Substitutions in a minibinder against the Prevotella regulatory protein PchR

The surface of PchR that the binder covers combines a proline- and isoleucine-rich loop, an adjoining helical patch with an exposed phenylalanine, and a more polar loop, with basic side chains nearby. The 71-residue starting design meets it mainly through its third and fourth helices and the loop between them. All structures and binding outcomes here come from computation, and none is measured.

Target: MELEKQDEKHLYDLNIQDIQTIYKIKEQILEHPEIPPIIKELAVCATMSPSKLKRLFKQIFGNPIFNYCQEFRMKEAARLLKEEKLSVSDVGYQLGFTNLSHFSRVFQEHIGMKPKQYSQS

Starting design: MTLKELVAGMSAPEKKALFLENKEEMLEAVGGLPNAERLVETIESDDDPEDIEAFLDRFLADVAAELEKRQ

The two are predicted to dock like this:
Amino acid sequence: MELEKQDEKHLYDLNIQDIQTIYKIKEQILEHPEIPPIIKELAVCATMSPSKLKRLFKQIFGNPIFNYCQEFRMKEAARLLKEEKLSVSDVGYQLGFTNLSHFSRVFQEHIGMKPKQYSQS
Amino acid sequence: MTLKELVAGMSAPEKKALFLENKEEMLEAVGGLPNAERLVETIESDDDPEDIEAFLDRFLADVAAELEKRQ
């Protein structure tokens, strides 16, 4: 009931051009997942305020920009470990981590097991 | 108590406060690592600590590791 009313309001607040712009921003972020995103730079690219950019991104993708980036990096790490069979250190470094213990913790939080264990499963 | 142990018990707002109070010293410790300054810009580009907690955690982990090397 409440969800249907919110969905109708969101449809009135979104236009097609903004949606297309937000999809382009997502593609830019995911092209180089090792590079930390900067909201002010993305907002300039989108011709939006930082507040509008963050709001629309969350509305469209259901997750804040930074959480979305971290989820993608962990999915890509999992892919690299299994499909490319890269070492844990190579994967961590390729995704921009310089602290491999931290990479391992973040991976375990998102994937449910340590990277080495995952690569061997 | 190490920095790693200290931050493990912190909330996102507490981590952001620690970062802001010590930014210059922390950057000095990690300045030789790739993307260290950009990571600081990422953290500063959003005023909501919960949004950038993942990047705060990554930065503070880098600082903690560099400080341990100096011992």

Substitutions always refer to the binder, and PchR residues are marked as the target's. Each round is compared with the working design, the best obtained up to that point.

1. R58H with A61P, both in helix 4, gives a much poorer predicted binder, with no reliable placement on the target. R58 had hydrogen-bonded to the backbone of target G96 and lain against F97 and H102, while the A61 backbone bonded to target N99. Proline may distort the helix, although the two effects cannot be separated.

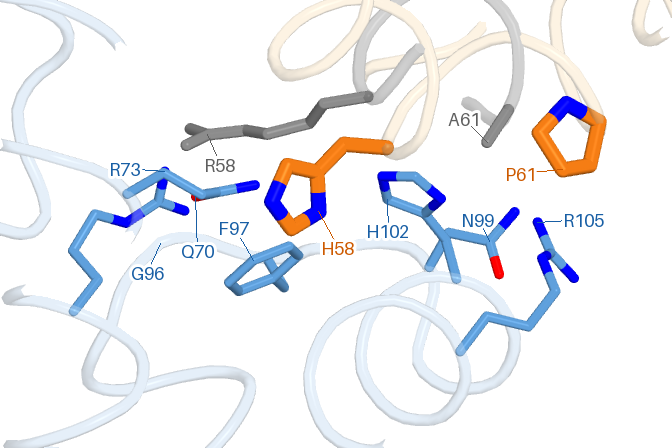
R58H and A61P overlaid on the earlier pose near target R73, G96, N99 and H102, with old side chains gray, new ones orange and target residues blue. Here and below, any dashes link polar atoms that lie close in one sampled model; the discussion ignores those that don't recur across predictions.

2. D46M, in the loop between helices 3 and 4, makes predicted affinity fall sharply. D46 formed a salt bridge with target K54 and rested on F66. The variant has no dependable pose, suggesting that a long nonpolar side chain is ill suited to this spot beside a lysine.

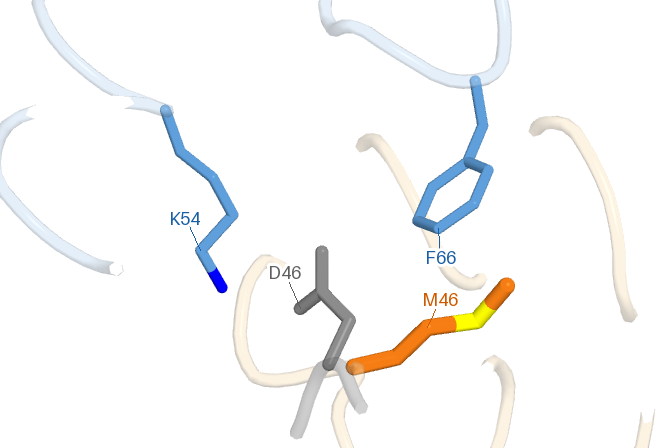
D46M with target K54 and F66.

3. D46W and D47I are together predicted to destabilize the complex greatly. The binding mode becomes uncertain. Both loop acids near target K54 give way to bulky hydrophobic groups, plausibly leaving the lysine short of polar partners, though D47 had only grazed it.

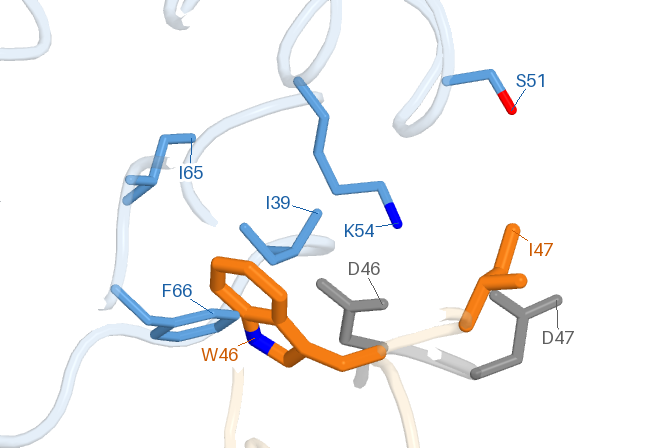
D46W and D47I overlaid on the earlier pose near target I39, K54 and F66.

4. R38A, in helix 3, comes out far behind in the prediction. The arginine lay along target I35, P36 and I38, hydrogen-bonded to the P36 backbone and formed a salt bridge with target E41. Alanine lacks both the reach and the charge, which probably explains why no convincing complex emerges.

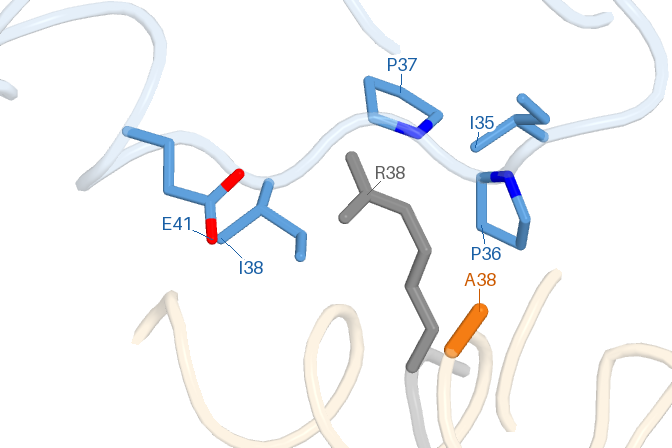
R38A with target I35, P36, I38 and E41.

5. With D46N and I52K, predicted affinity rises substantially. N46 gives up the salt bridge to target K54 and lies against I39 and F66, while binder D47 pairs with the lysine and binder D51 stops doing so. In helix 4, K52 trades the isoleucine's contact with target F66 for contact with N67, including a backbone hydrogen bond. A neutral amide may sit more comfortably than a carboxylate on the hydrophobic patch, but either substitution could be responsible. Both enter the working design.

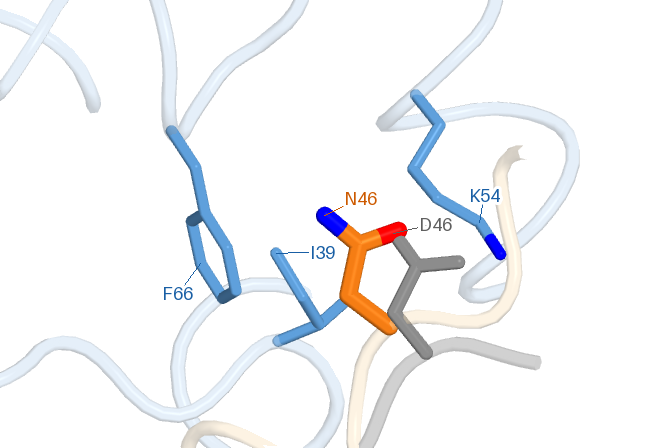
D46N with target I39, K54 and F66.

6. T42A, in helix 3, combined with the reversal N46D comes out well behind in the prediction. A42 loses the threonine's hydrogen bonds to the backbone of target P36 and P37. D46 regains the salt bridge with target K54 but leaves I39 and F66. The binder shifts, and its new contacts around target G96, T98 and H102 apparently fail to compensate.

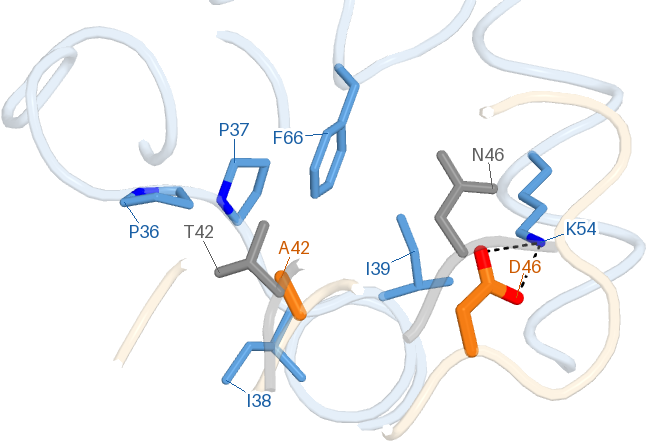
T42A and N46D with target P36, P37, K54 and F66.

7. T42A alone also causes a large decrease in predicted affinity. The model cannot place the variant with confidence. Threonine offers a hydroxyl to the backbone of target P36 and P37 and a methyl group for the nonpolar surface around F66, and this design appears to depend on that arrangement.

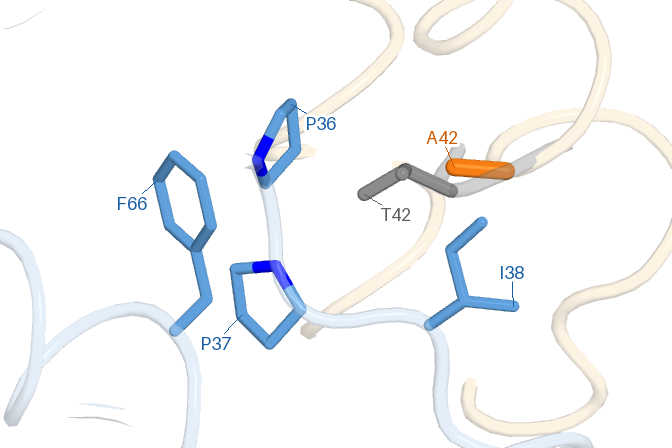
T42A with target P36, P37, I38 and F66.

8. E41L in helix 3 and D47N in the loop make a far poorer predicted binder. Binder L41 touches target I38 as the glutamate did, whereas N47 only brushes target K54. The lost salt bridge is the most visible cause, though an effect of the leucine is not excluded.

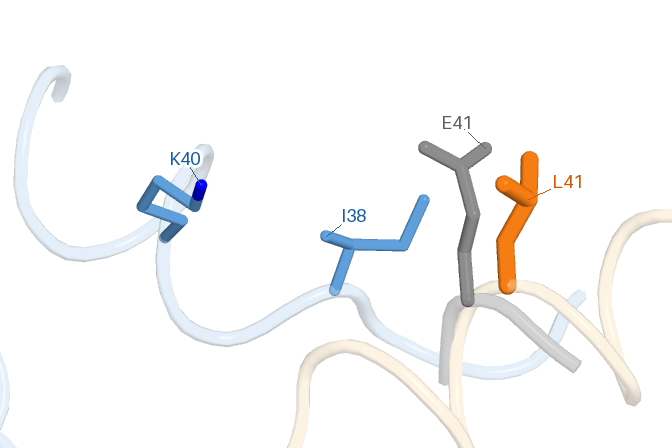
Binder E41L with target I38 and K40.

9. F55Y and R58E, both in helix 4, are predicted to stabilize the complex. R58 had held a positive charge close to target R73. E58 forms a salt bridge there instead, keeping contact with target F97 and H102 but giving up the bond to G96. Y55 stays on target P36, P37 and F66. Turning repulsion into attraction is the likeliest explanation, although neither substitution is tested alone. The working design takes both.

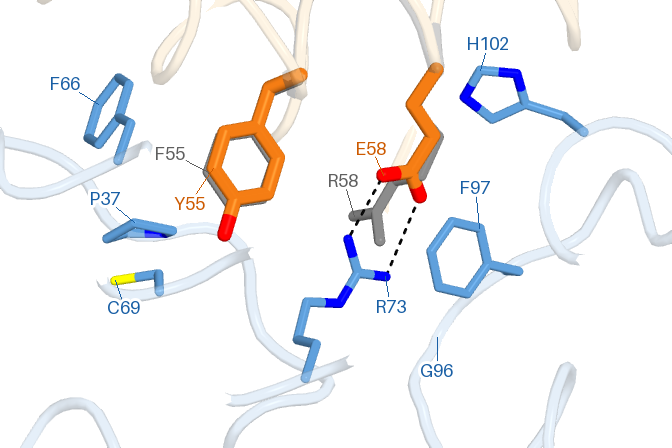
F55Y and R58E with target P37, F66, R73, F97 and H102.

10. R38Y with N46H sends predicted affinity steeply down. No trustworthy pose is found. Tyrosine cannot replace the arginine's salt bridge to target E41, and histidine puts a larger ring where N46 met target F66. Either change could account for the loss.

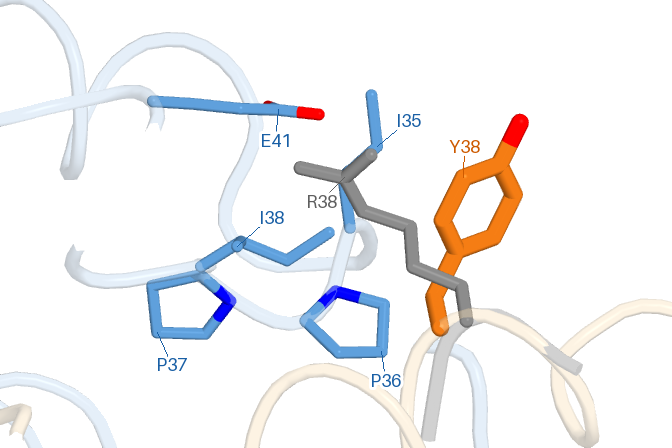
R38Y overlaid on the earlier pose near target I35, P36, I38 and E41.

11. T42A, now in the design carrying Y55 and E58, leaves predicted affinity about the same. A42 loses the hydrogen bond to target P37 and only skims the surrounding surface, while binder S45 and N46 gain contacts with target I38 and I39, respectively. The contrast with round 7 suggests that the improved interface depends less on this threonine. The working design keeps T42.

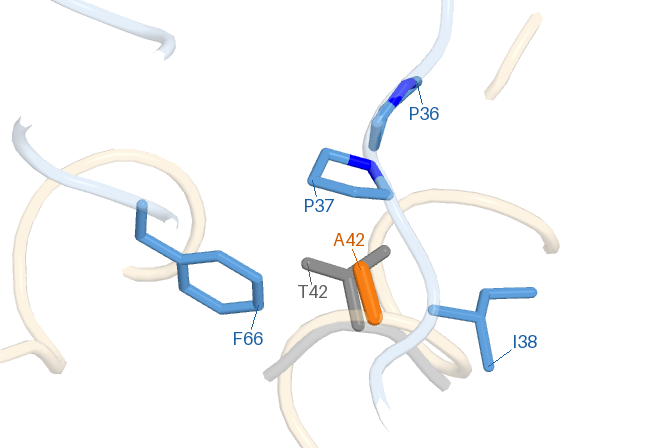
T42A with target P36, P37, I38 and F66.

12. Y55H and E58V yield a much poorer predicted binder. Its position on the target is unresolved. Valine cannot form the salt bridge with target R73, and histidine offers target P36, P37 and F66 a smaller, more polar ring, so two anchors of helix 4 are probably weakened at once.

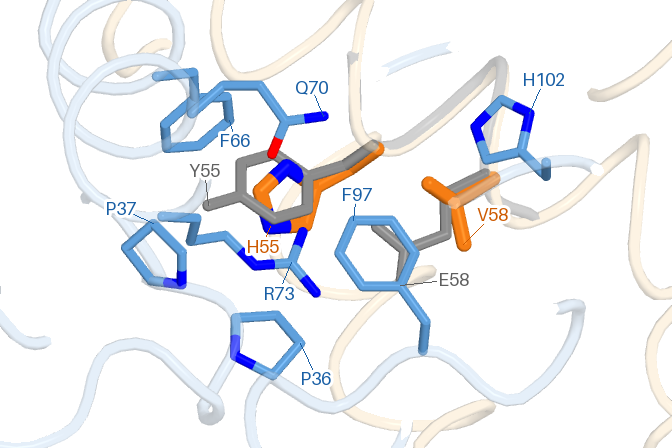
Y55H and E58V overlaid on the earlier pose near target P37, F66, R73 and H102.

13. K52T comes out ahead in the prediction. The lysine's contacts with target N67 disappear and T52 makes only glancing contact with F66, so the local contacts do not explain the gain. Elsewhere, binder T42 regains its bond to the target P36 backbone, and binder S45 and N46 settle against target I38 and I39. The shorter side chain may let the binder seat differently. T52 joins the working design.

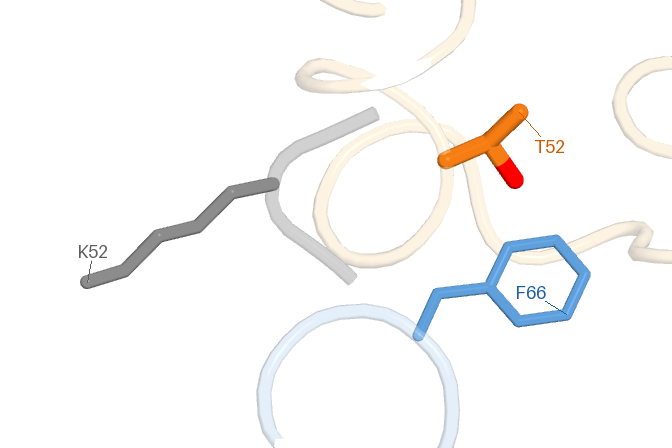
K52T with target F66, the old binder overlaid on the new pose.

14. N46D with D57E, the latter in helix 4, is predicted to destabilize the complex markedly. N46 had hydrogen-bonded to target K54 while touching I39 and F66. D46 makes a salt bridge with the lysine but loses target I39, and binder S45 loses its packing against target I38 and I39. Since position 57 is peripheral with either acid, the aspartate at 46 is the likelier cause, consistent with rounds 5 and 6.

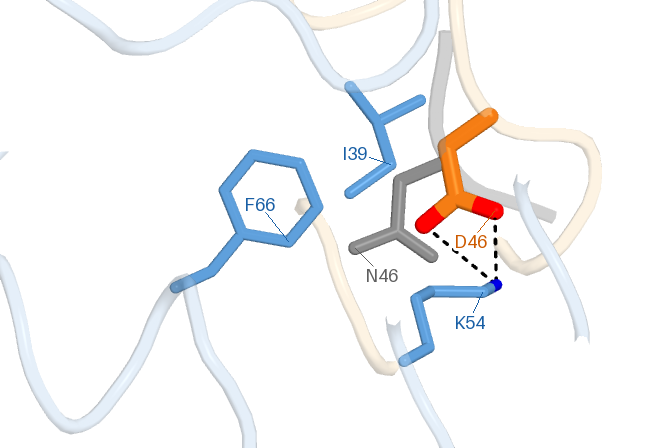
N46D with target I39, K54 and F66.

15. Y55R lowers predicted affinity considerably. Arginine adds a hydrogen bond to the backbone of target P37 and still touches F66, but the ring's packing against both prolines is gone, and binder T42 loses target P36. An aromatic face seems to serve this nonpolar patch better than a flexible, charged chain.

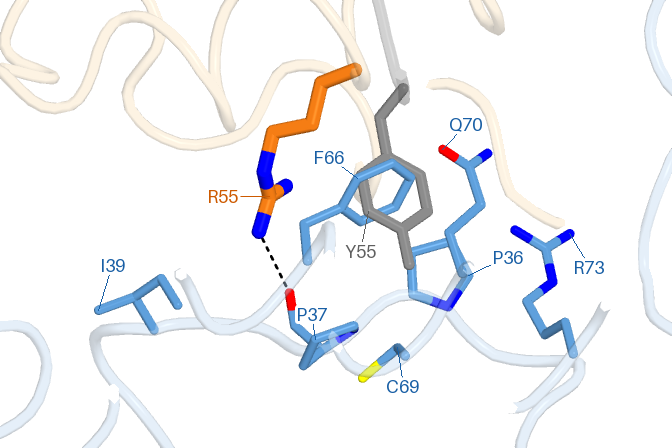
Y55R with target P36, P37, F66 and R73.

16. R38L together with A54I, in helix 4, falls far behind in the prediction. L38 retains only contact with target P36, losing the backbone bond and the salt bridge to target E41. Binder I54 reaches target F66 and N67 in addition to Q70, but binder D51 loses its backbone bonds to F66 and N67, perhaps through crowding. Both substitutions may contribute.

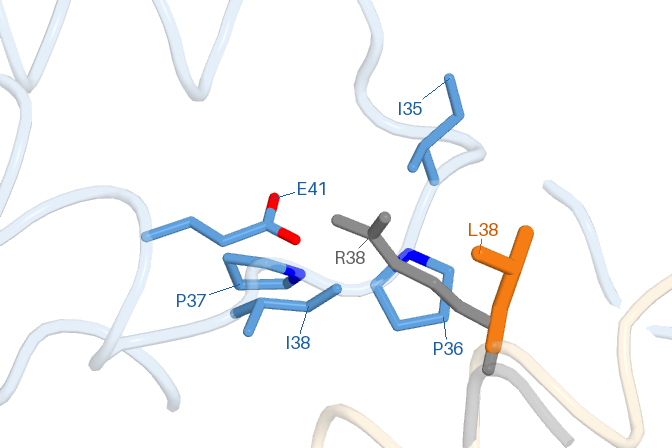
R38L with target P36, I38 and E41.

17. E41D and E58D bring no appreciable change in predicted affinity. Binder D41 still touches target I38, and D58 preserves the salt bridge to target R73 while hydrogen-bonding to H102. Charge appears to matter more than length at position 58. Neither substitution is carried forward.

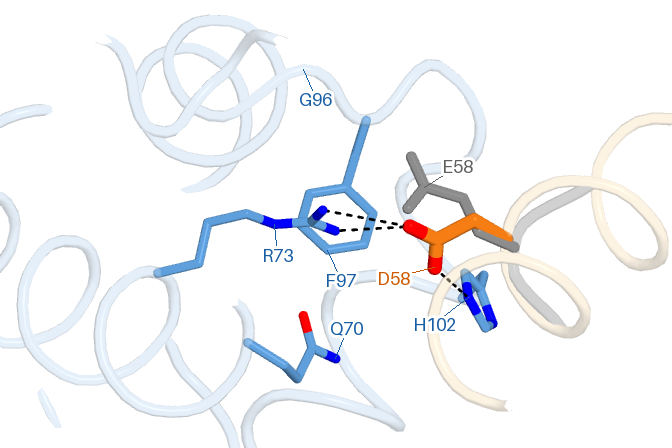
E58D with target R73, F97 and H102.

18. Y55H on its own is a far poorer predicted binder. It has no well-defined pose, so this substitution can disrupt the modelled complex even with E58 intact. Histidine is presumably too small and polar to cover target P36, P37 and F66 as phenylalanine and tyrosine do.

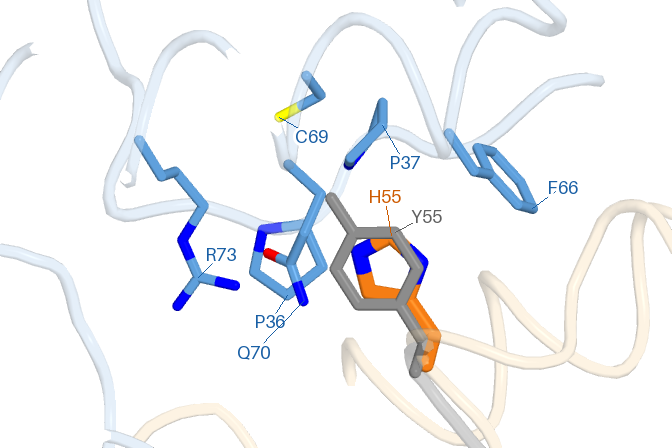
Y55H with target P36, P37 and F66.

19. With R38N and D62L, predicted affinity decreases greatly. N38 touches target P36 but neither bonds to its backbone nor pairs with target E41. At the far end of the helix 4 contacts, L62 replaces a hydrogen bond to target T98 with simple packing. The loss fits the other replacements of R38, although D62L may share in it.

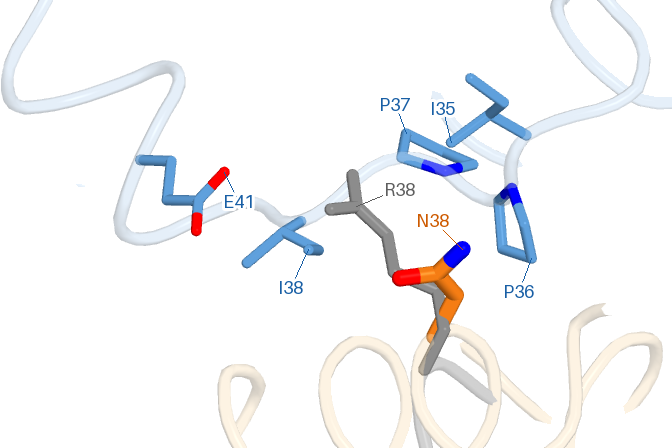
R38N with target P36, I38 and E41.

The best design overall is that of round 13, which carries D46N, I52T, F55Y and R58E. It is a much better predicted binder than the starting design, and its interface is modelled with confidence.

Final design: MTLKELVAGMSAPEKKALFLENKEEMLEAVGGLPNAERLVETIESNDDPEDTEAYLDEFLADVAAELEKRQ

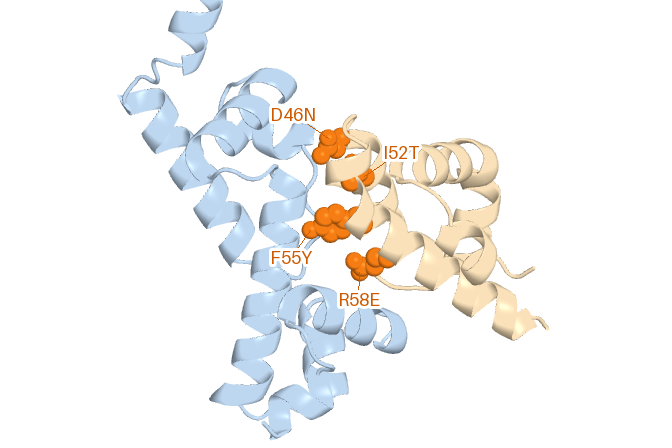
The final complex, with the target pale blue, the binder pale orange and side chains that differ from the start shown as orange spheres.

The predictions favor a binder that covers target P36, P37 and F66 with phenylalanine or tyrosine at position 55 and surrounds that ring with well-matched polar groups. Position 38 favors arginine, which spans the target's proline-rich loop and reaches target E41. Position 58 favors an acid facing target R73, and the connecting loop does best with neutral asparagine at 46 and aspartate at 47 beside target K54. Threonine at 42 bonds to the target backbone, though its importance depends on the rest of the design, and threonine at 52 is preferred to lysine.

The predictions argue against histidine or arginine at 55, replacing R38, and large hydrophobic side chains at 46. With less certainty, because the substitutions came in pairs, they also disfavor aspartate at 46, removing the charge at 47, added bulk at 54 and proline within helix 4.